The starting design was an 87-residue helical minibinder, set against a toxin from Eggerthellaceae (the target sequence may be a single domain of it). Its first helix supplied most of the interface, with help from the second helix and the loop that followed.

Target sequence: MDRVEVNPRIARRHPEIRADDVLHAWRNAIMLVERSADEAPDSLLVAVGFDSRGRLLEMVAVSTGIDSVHVFHAMTPPSKKTMKEMRWVR

Starting design: DEIEKFYRIADIFQRVYQKLPSKYKSILLRKLQEEFKKVKGKPTIRELMEIIMKVFKEVRKYAKKRGEELSELLDKFLRELWDIFND

This is the structural model for those sequences.
């Protein structure tokens, strides 16, 4: 099982979103796009998934190792900007 | 438009999740995960809606086999999903 670390700043910015909600949504993401920018280990990952309360979250993470990520952004519902950037709607 | 349809689909799913008896909430999420594992690449809005409709029908069937009737709840939201697709 991949290690998923959830940045505590998410809950501070979005009190309605708990770390466990983000963990569930990440592990069950329905869309995941990797944006390679730099050499390993820093890969930027953008994901959308349903959380443990049935909400659709957008999430952004960095790769922190072969099987580990650090999620530093989450919000619900996903922003229109994120939906367009992921090219989901076309 | 397509973004609005996405938000409507997500809202319907959340409302169903909130209204389901707790023993079916985890089943709903598990079946959803199982269906999305079958999708290669990015799901379209049509595929997302079809998957969610399929999962609602499977939960309804699962409950009926155990003597519990969820049709009143799930059929309402299945109609709402269908309406989104056929606008």
């Amino acid at each position: 099982m991949d290690r998923v670390e959830v940045n505590p700043r998410i809950a501070r910015r979005h009190p309605e979103i708990r770390a466990d909600d983000v963990l569930h949504a990440w592990r069950n993401a329905i869309m995941l796009v990797e944006r390679s920018a730099d050499e390993a280990p820093d890969s930027l990952l953008v994901a959308v998934g349903f959380d443990s309360r049935g909400r659709l979250l957008e999430m952004v993470a960095v790769s922190t190792g072969i099987d580990s990520v650090h999620v530093f952004h989450a919000m619900t519902p996903p922003s229109k900007k994120t939906m367009k950037e992921m090219r989901w709607v076309r | 438009d397509e973004i609005e349809k996405f938000y409507r689909i997500a809202d319907i799913f959340q409302r169903v999740y909130q209204k389901l008896p707790s023993k079916y909430k985890s089943i709903l999420l598990r079946k959803l995960q199982e269906e999305f594992k079958k999708v290669k690449g990015k799901p379209t809005i049509r595929e997302l809606m079809e998957i969610i409709m399929k999962v609602f029908k499977e939960v309804r069937k699962y409950a009926k086999k155990r003597g519990e009737e969820l049709s009143e709840l799930l059929d309402k939201f299945l109609r709402e999903l269908w309406d989104i697709f056929n606008d």

On binder helix 1, Ile3, Phe6 and Tyr7 lay against a target patch that included Pro77, Lys80, Met83 and Trp88. Further along, Phe13, Gln14 and Tyr17 gathered around the target's Gly54. Helix 2 reached the target's His24, Asn28, Ile30 and Phe50. All structures and binding effects described here were computed, and none was tested by experiment. Each variant was built on, and compared with, the baseline, the best design up to that point.

The prediction for p.Tyr7Asn with p.Leu32Ala was, in a word, worse, and by a wide margin. Tyr7 had rested against the target's Pro77 and Lys80 and hydrogen-bonded to the backbone of Pro78 and Lys80, while Leu32 in helix 2 had touched the target's Phe50. The variant could not be placed reliably on the target, and neither truncation could be blamed alone.

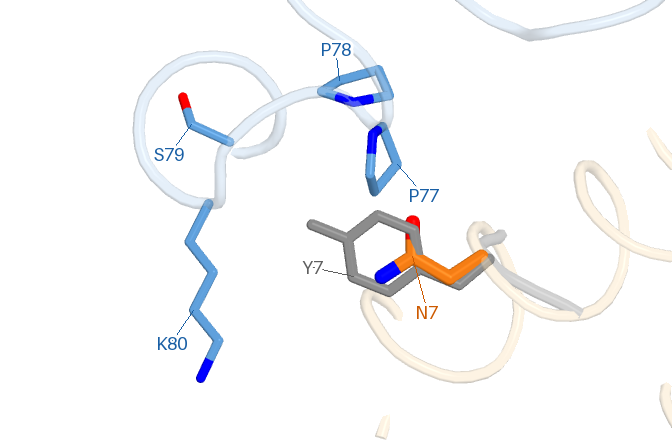
The site of p.Tyr7Asn, with the old side chain in gray, the new one in orange and target residues Pro77 to Lys80 in blue. These views use one predicted model apiece and draw its polar contacts as dashes; the text counts only contacts that most of the models share.

The p.Tyr17Asn mutation was expected to leave the binder less able to bind. Tyr17 had lain along the target's Arg53 and Gly54 and hydrogen-bonded to the backbone of Ser52. Asparagine kept only the Gly54 contact, suggesting that the shorter side chain covered this loop less well.

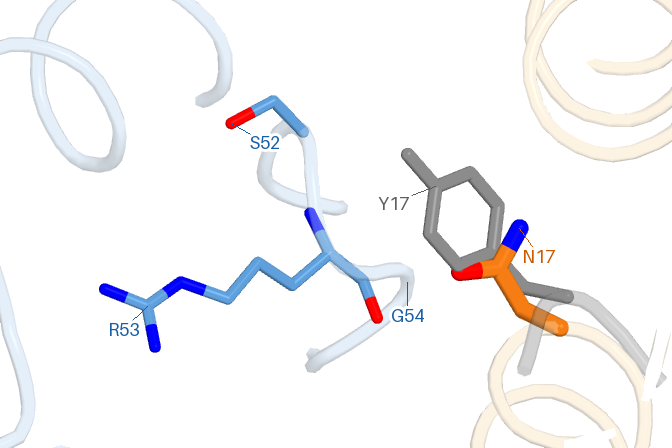
The p.Tyr17Asn mutation beside target Ser52, Arg53 and Gly54.

Against the baseline, p.Ile45Leu was predicted to make a better binder. In helix 3, Ile45 had only grazed the target's Trp88, and leucine made no lasting contact with the target, so the contacts did not explain the gain. Leucine generally suits a helix better than β-branched isoleucine, which may have helped the fold. This variant became the baseline.

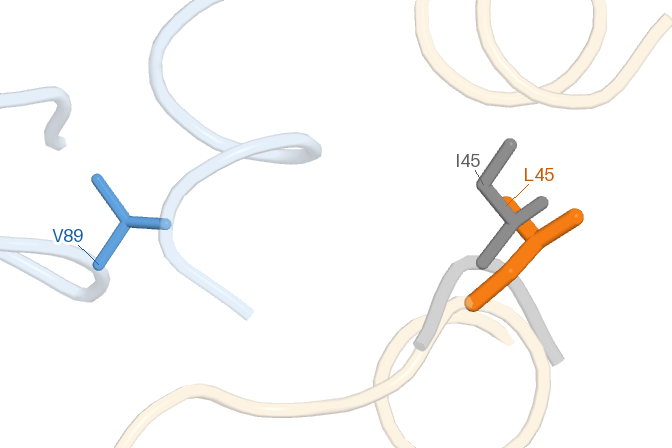
The p.Ile45Leu mutation, shown with target Val89.

The pair p.Tyr17Asn and p.Leu48Phe was classed as roughly neutral for predicted affinity. Asn17 again gave up the tyrosine's contacts, though this time it hydrogen-bonded to the backbone of the target's Arg53. In helix 3, Leu48 had merely brushed the target's Phe50, whereas phenylalanine reached both Phe50 and Ile30. The added hydrophobic contact may have offset the loss at position 17, but p.Leu48Phe was never tried alone. The baseline stood.

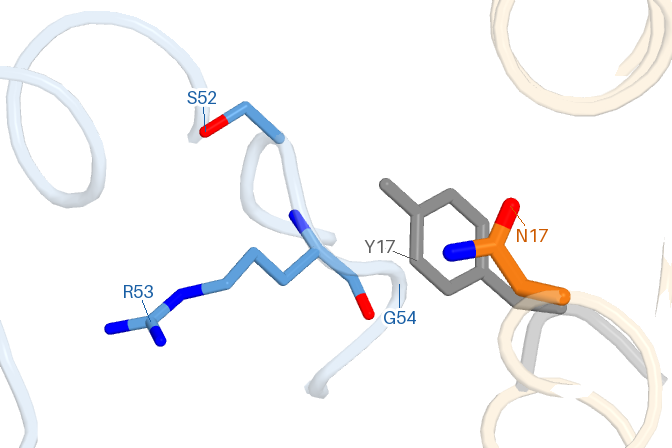
The p.Tyr17Asn mutation of this pair, near target Ser52, Arg53 and Gly54.

After p.Pro43Met, the binder was predicted to bind more loosely. In the baseline model, this loop proline sat against the target's Ile30 and Met31; methionine met Trp88 instead. Binder Tyr7 also lost its hydrogen bond to the backbone of target Lys80. Proline restricts its own backbone, so a more flexible loop was a plausible cost.

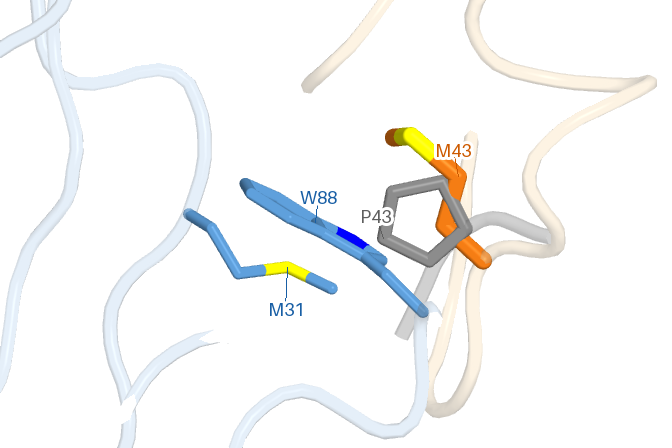
The p.Pro43Met mutation near target Met31 and Trp88, with the old binder overlaid on the new pose.

In the p.Tyr7Asn variant, the binder's modelled hold on the target was about the same. This was despite the loss of tyrosine's contacts with the target's Pro77, Pro78 and Lys80 and its hydrogen bonds to the backbone of Pro78, Ser79 and Lys80. Asparagine only skimmed Met83. Binder Glu2 gained contact with the target's Val89 and Arg90, but other contacts lapsed, and the tolerance had no clear explanation. The mutation was not kept, though it showed that p.Tyr7Asn need not by itself dislodge the binder.

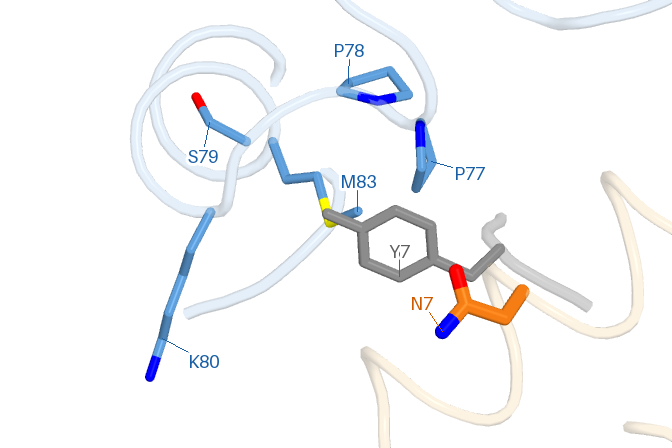
The p.Tyr7Asn mutation with target Pro77 to Lys80 and Met83.

For p.Leu29Ile with p.Glu50Lys, the computed verdict was much worse. Leu29 in helix 2 had touched the target's Ser52; isoleucine met His24, Asn28 and Phe50 instead, and the binder shifted on the target. Binder position 50, in helix 3, made no sustained contact as either residue. Branching close to the helix backbone or the charge reversal could have been responsible, and the two were not separated.

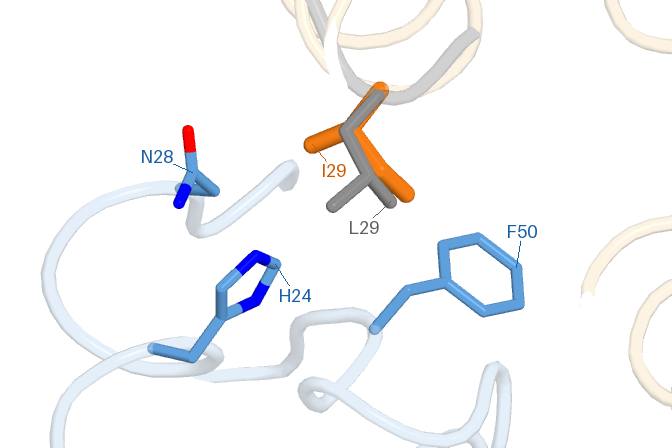
The p.Leu29Ile mutation among target His24, Asn28 and Phe50, with the old binder overlaid on the new pose.

The p.Glu2Ser mutation was expected to reduce the binder's ability to bind. Glu2, near the start of helix 1, had formed a salt bridge with the target's Arg87 in the baseline model. Serine, short and uncharged, touched Val89 instead, and binder Tyr7 lost its hold on target Pro78. An acidic side chain probably suited this arginine-bearing end of the target.

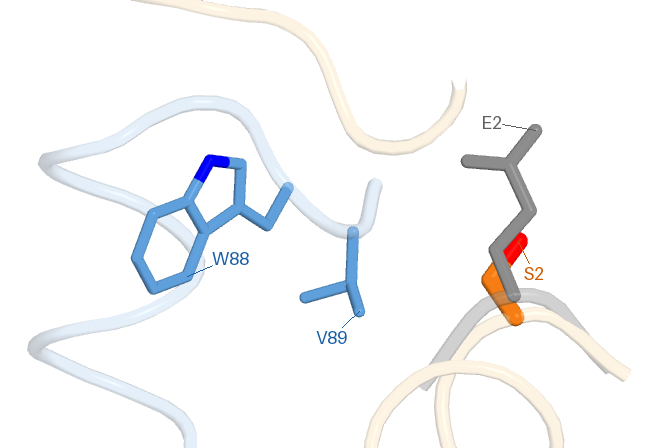
The p.Glu2Ser mutation near target Trp88 and Val89, with the old binder overlaid on the new pose.

Relative to the baseline, p.Ala10Val with p.Gln33Lys left predicted binding essentially unchanged. Ala10 in helix 1 had touched the target's Phe50 and Leu56, and the larger valine kept only Leu56. In helix 2, glutamine's contact with target Asn28 gave way to a hydrogen bond from lysine to the backbone of Arg27. The mutations may have been individually harmless or may have cancelled, and the pair was set aside.

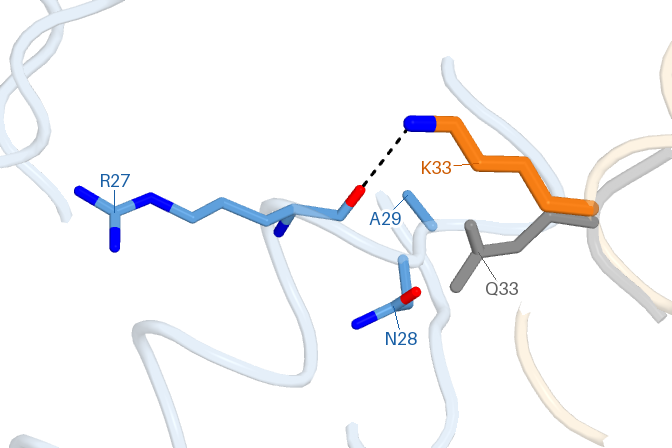
The p.Gln33Lys mutation near target Arg27, Asn28 and Ala29, with the old binder overlaid on the new pose.

The p.Phe36Val mutation fell into the affinity-reducing class of predictions. From helix 2, Phe36 had spanned the target's Ile30 and Phe50, whereas valine reached only Ile30. This hydrophobic strand surface appeared to favor a large ring over a short branched side chain.

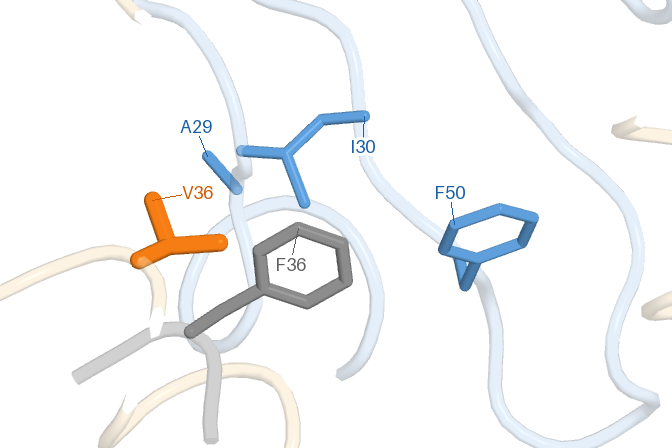
The p.Phe36Val mutation opposite target Ala29, Ile30 and Phe50.

With p.Leu32Ala and p.Gln33Lys, the binder was predicted to bind more tightly. Alanine gave up leucine's contact with the target's Phe50, while Lys33 stayed against Asn28 and added a hydrogen bond to it. Binder Glu2 also gained a hydrogen bond to the backbone of target Arg90, though it had done so in neutral variants too. A smaller residue at 32 may have let helix 2 settle better, but neither mutation was isolated. Both entered the baseline.

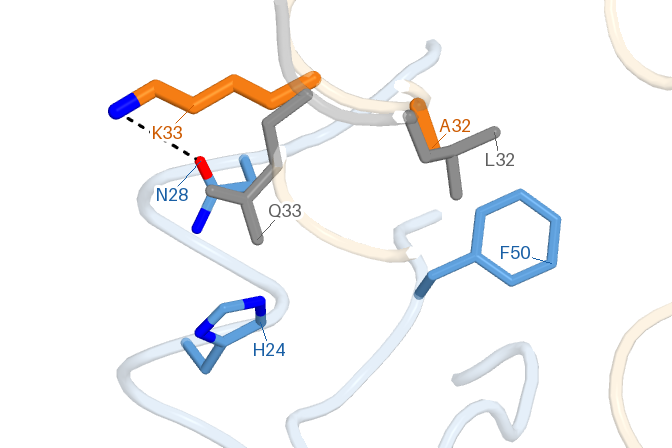
The p.Leu32Ala and p.Gln33Lys mutations with target His24, Asn28 and Phe50.

Put briefly, the forecast for p.Phe6Tyr with p.Phe36Val was far worse. Phe6 had been lodged among the target's Leu56, Pro78, Met83 and Trp88, and Phe36 had touched Ile30. The variant had no dependable bound arrangement. Valine at 36 had already been unfavorable on an earlier baseline without unseating the binder, so a hydroxyl forced into the nonpolar pocket around position 6 may have added to the damage.

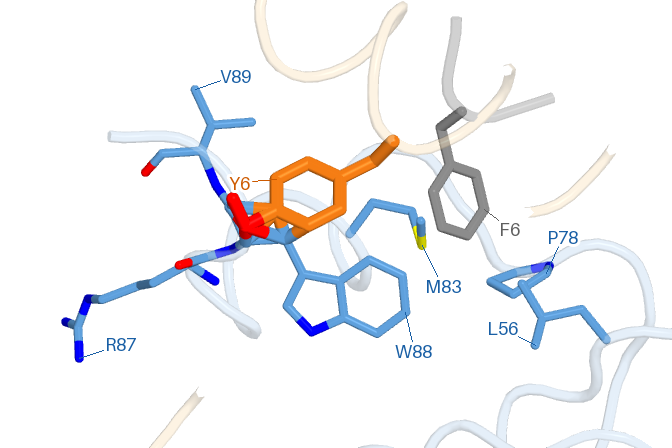
The site of p.Phe6Tyr among target Leu56, Pro78, Met83, Arg87, Trp88 and Val89.

The variant carrying p.Phe13Tyr and p.Thr44Ser was expected to be much less able to bind. Phe13 had lain against the target's Phe50 and Gly54, while Thr44, in the loop, had only lightly touched Trp88. Again no trustworthy placement emerged. A ring pressed against glycine lies close to the backbone, perhaps leaving little room for a hydroxyl, although an effect of the loop mutation could not be excluded.

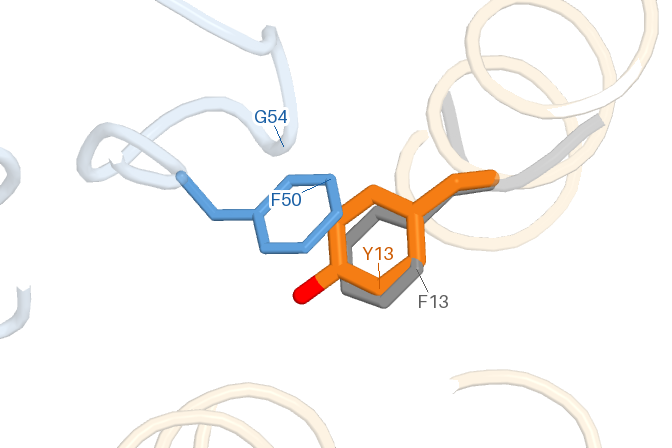
The p.Phe13Tyr mutation near target Phe50 and Gly54, with the variant overlaid on the earlier design's pose.

Against the baseline that now held Ala32 and Lys33, p.Tyr7Asn was predicted to give a poorer binder. Tyrosine had contacted the target's Pro77 and Met83 and hydrogen-bonded to the backbone of Pro78. Asparagine made only glancing contact with Pro77 and Met83, and binder Ile3 lost touch with target Val89. The value of the tyrosine seemed to depend on the rest of the binder: both unfavorable variants with Asn7 also carried Ala32, whereas the neutral one retained Leu32.

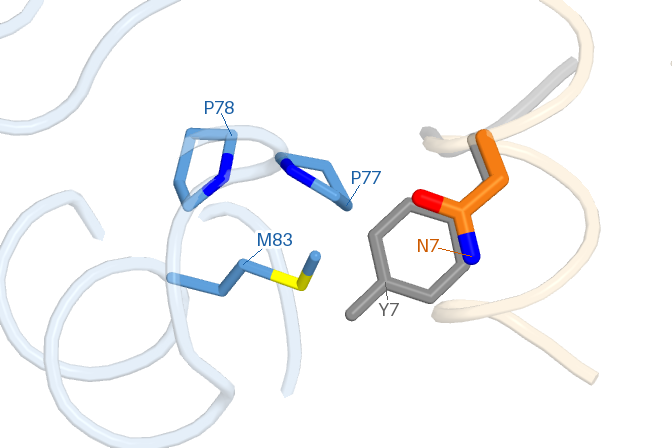
The p.Tyr7Asn mutation beside target Pro77, Pro78 and Met83.

The p.Ile3Val mutation was classed, by prediction, as affinity-enhancing. Valine kept the same target partners as isoleucine, namely Lys80, Met83 and Val89, and binder Lys42 gained a contact with target Val33. The slightly smaller side chain may have fitted more comfortably, but the contacts offered little explanation. The mutation was carried forward.

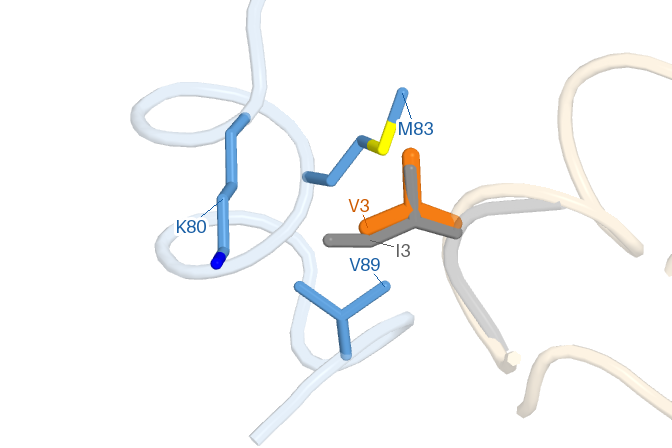
The p.Ile3Val mutation among target Lys80, Met83 and Val89.

After p.Lys33Ser, modelled binding was far looser. In this baseline, Lys33 lay against the target's Asn28, and serine replaced that contact with a hydrogen bond to the same residue. Elsewhere, the links from binder Glu2, Phe6 and Lys42 to target Arg90, Pro78 and Val33, respectively, were lost. A hydrogen bond alone apparently could not stand in for a long side chain such as lysine or glutamine.

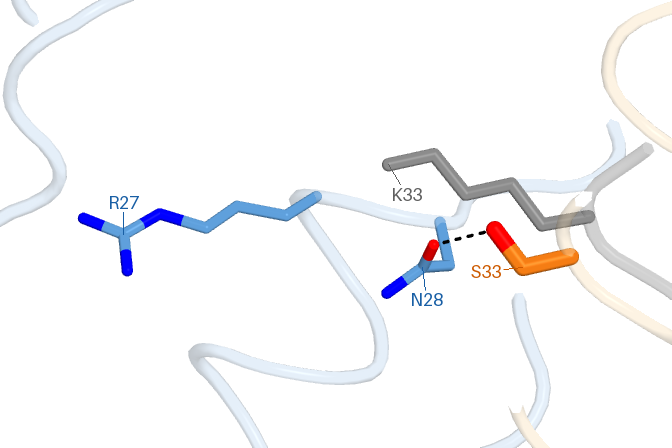
The p.Lys33Ser mutation near target Arg27 and Asn28.

The best design overall combined p.Ile3Val, p.Leu32Ala, p.Gln33Lys and p.Ile45Leu. It was predicted to bind far better than the starting design, and its interface was modelled with confidence. In that model, Leu45 and Leu48 of helix 3 both touched the target's Trp88.

Final design: DEVEKFYRIADIFQRVYQKLPSKYKSILLRKAKEEFKKVKGKPTLRELMEIIMKVFKEVRKYAKKRGEELSELLDKFLRELWDIFND

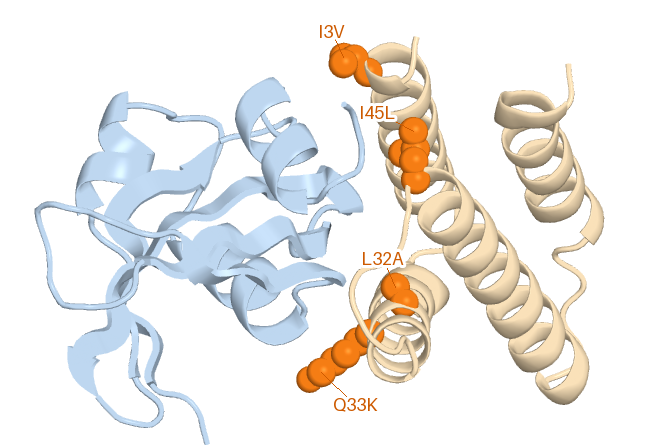
The whole final complex, with the target in pale blue, the binder in pale orange and the side chains that differ from the start as orange spheres.

For this target, the predictions favored a first helix with a compact hydrophobic residue at position 3 and aromatic rings along its binding face. Phe6 filled the pocket formed by target Leu56, Pro78, Met83 and Trp88, and Phe13 covered Phe50 and Gly54. Tyrosines at 7 and 17 combined ring contact with hydrogen bonds to the backbone of target loops, although asparagine was tolerated at each in one setting. Glutamate was preferred to serine at 2. Beyond that helix, the models favored a long polar side chain at 33 against target Asn28, accompanied by alanine at 32, a large ring at 36 against Ile30, proline at 43 and leucine at 45.

The predictions argued against shortening the side chains at 33 and 36 or replacing the loop proline with methionine. They also counselled caution over tyrosine at 6 or 13, isoleucine at 29 and lysine at 50, each seen only within a strongly unfavorable pair. The predicted gains came from modest changes around an aromatic core that was left intact.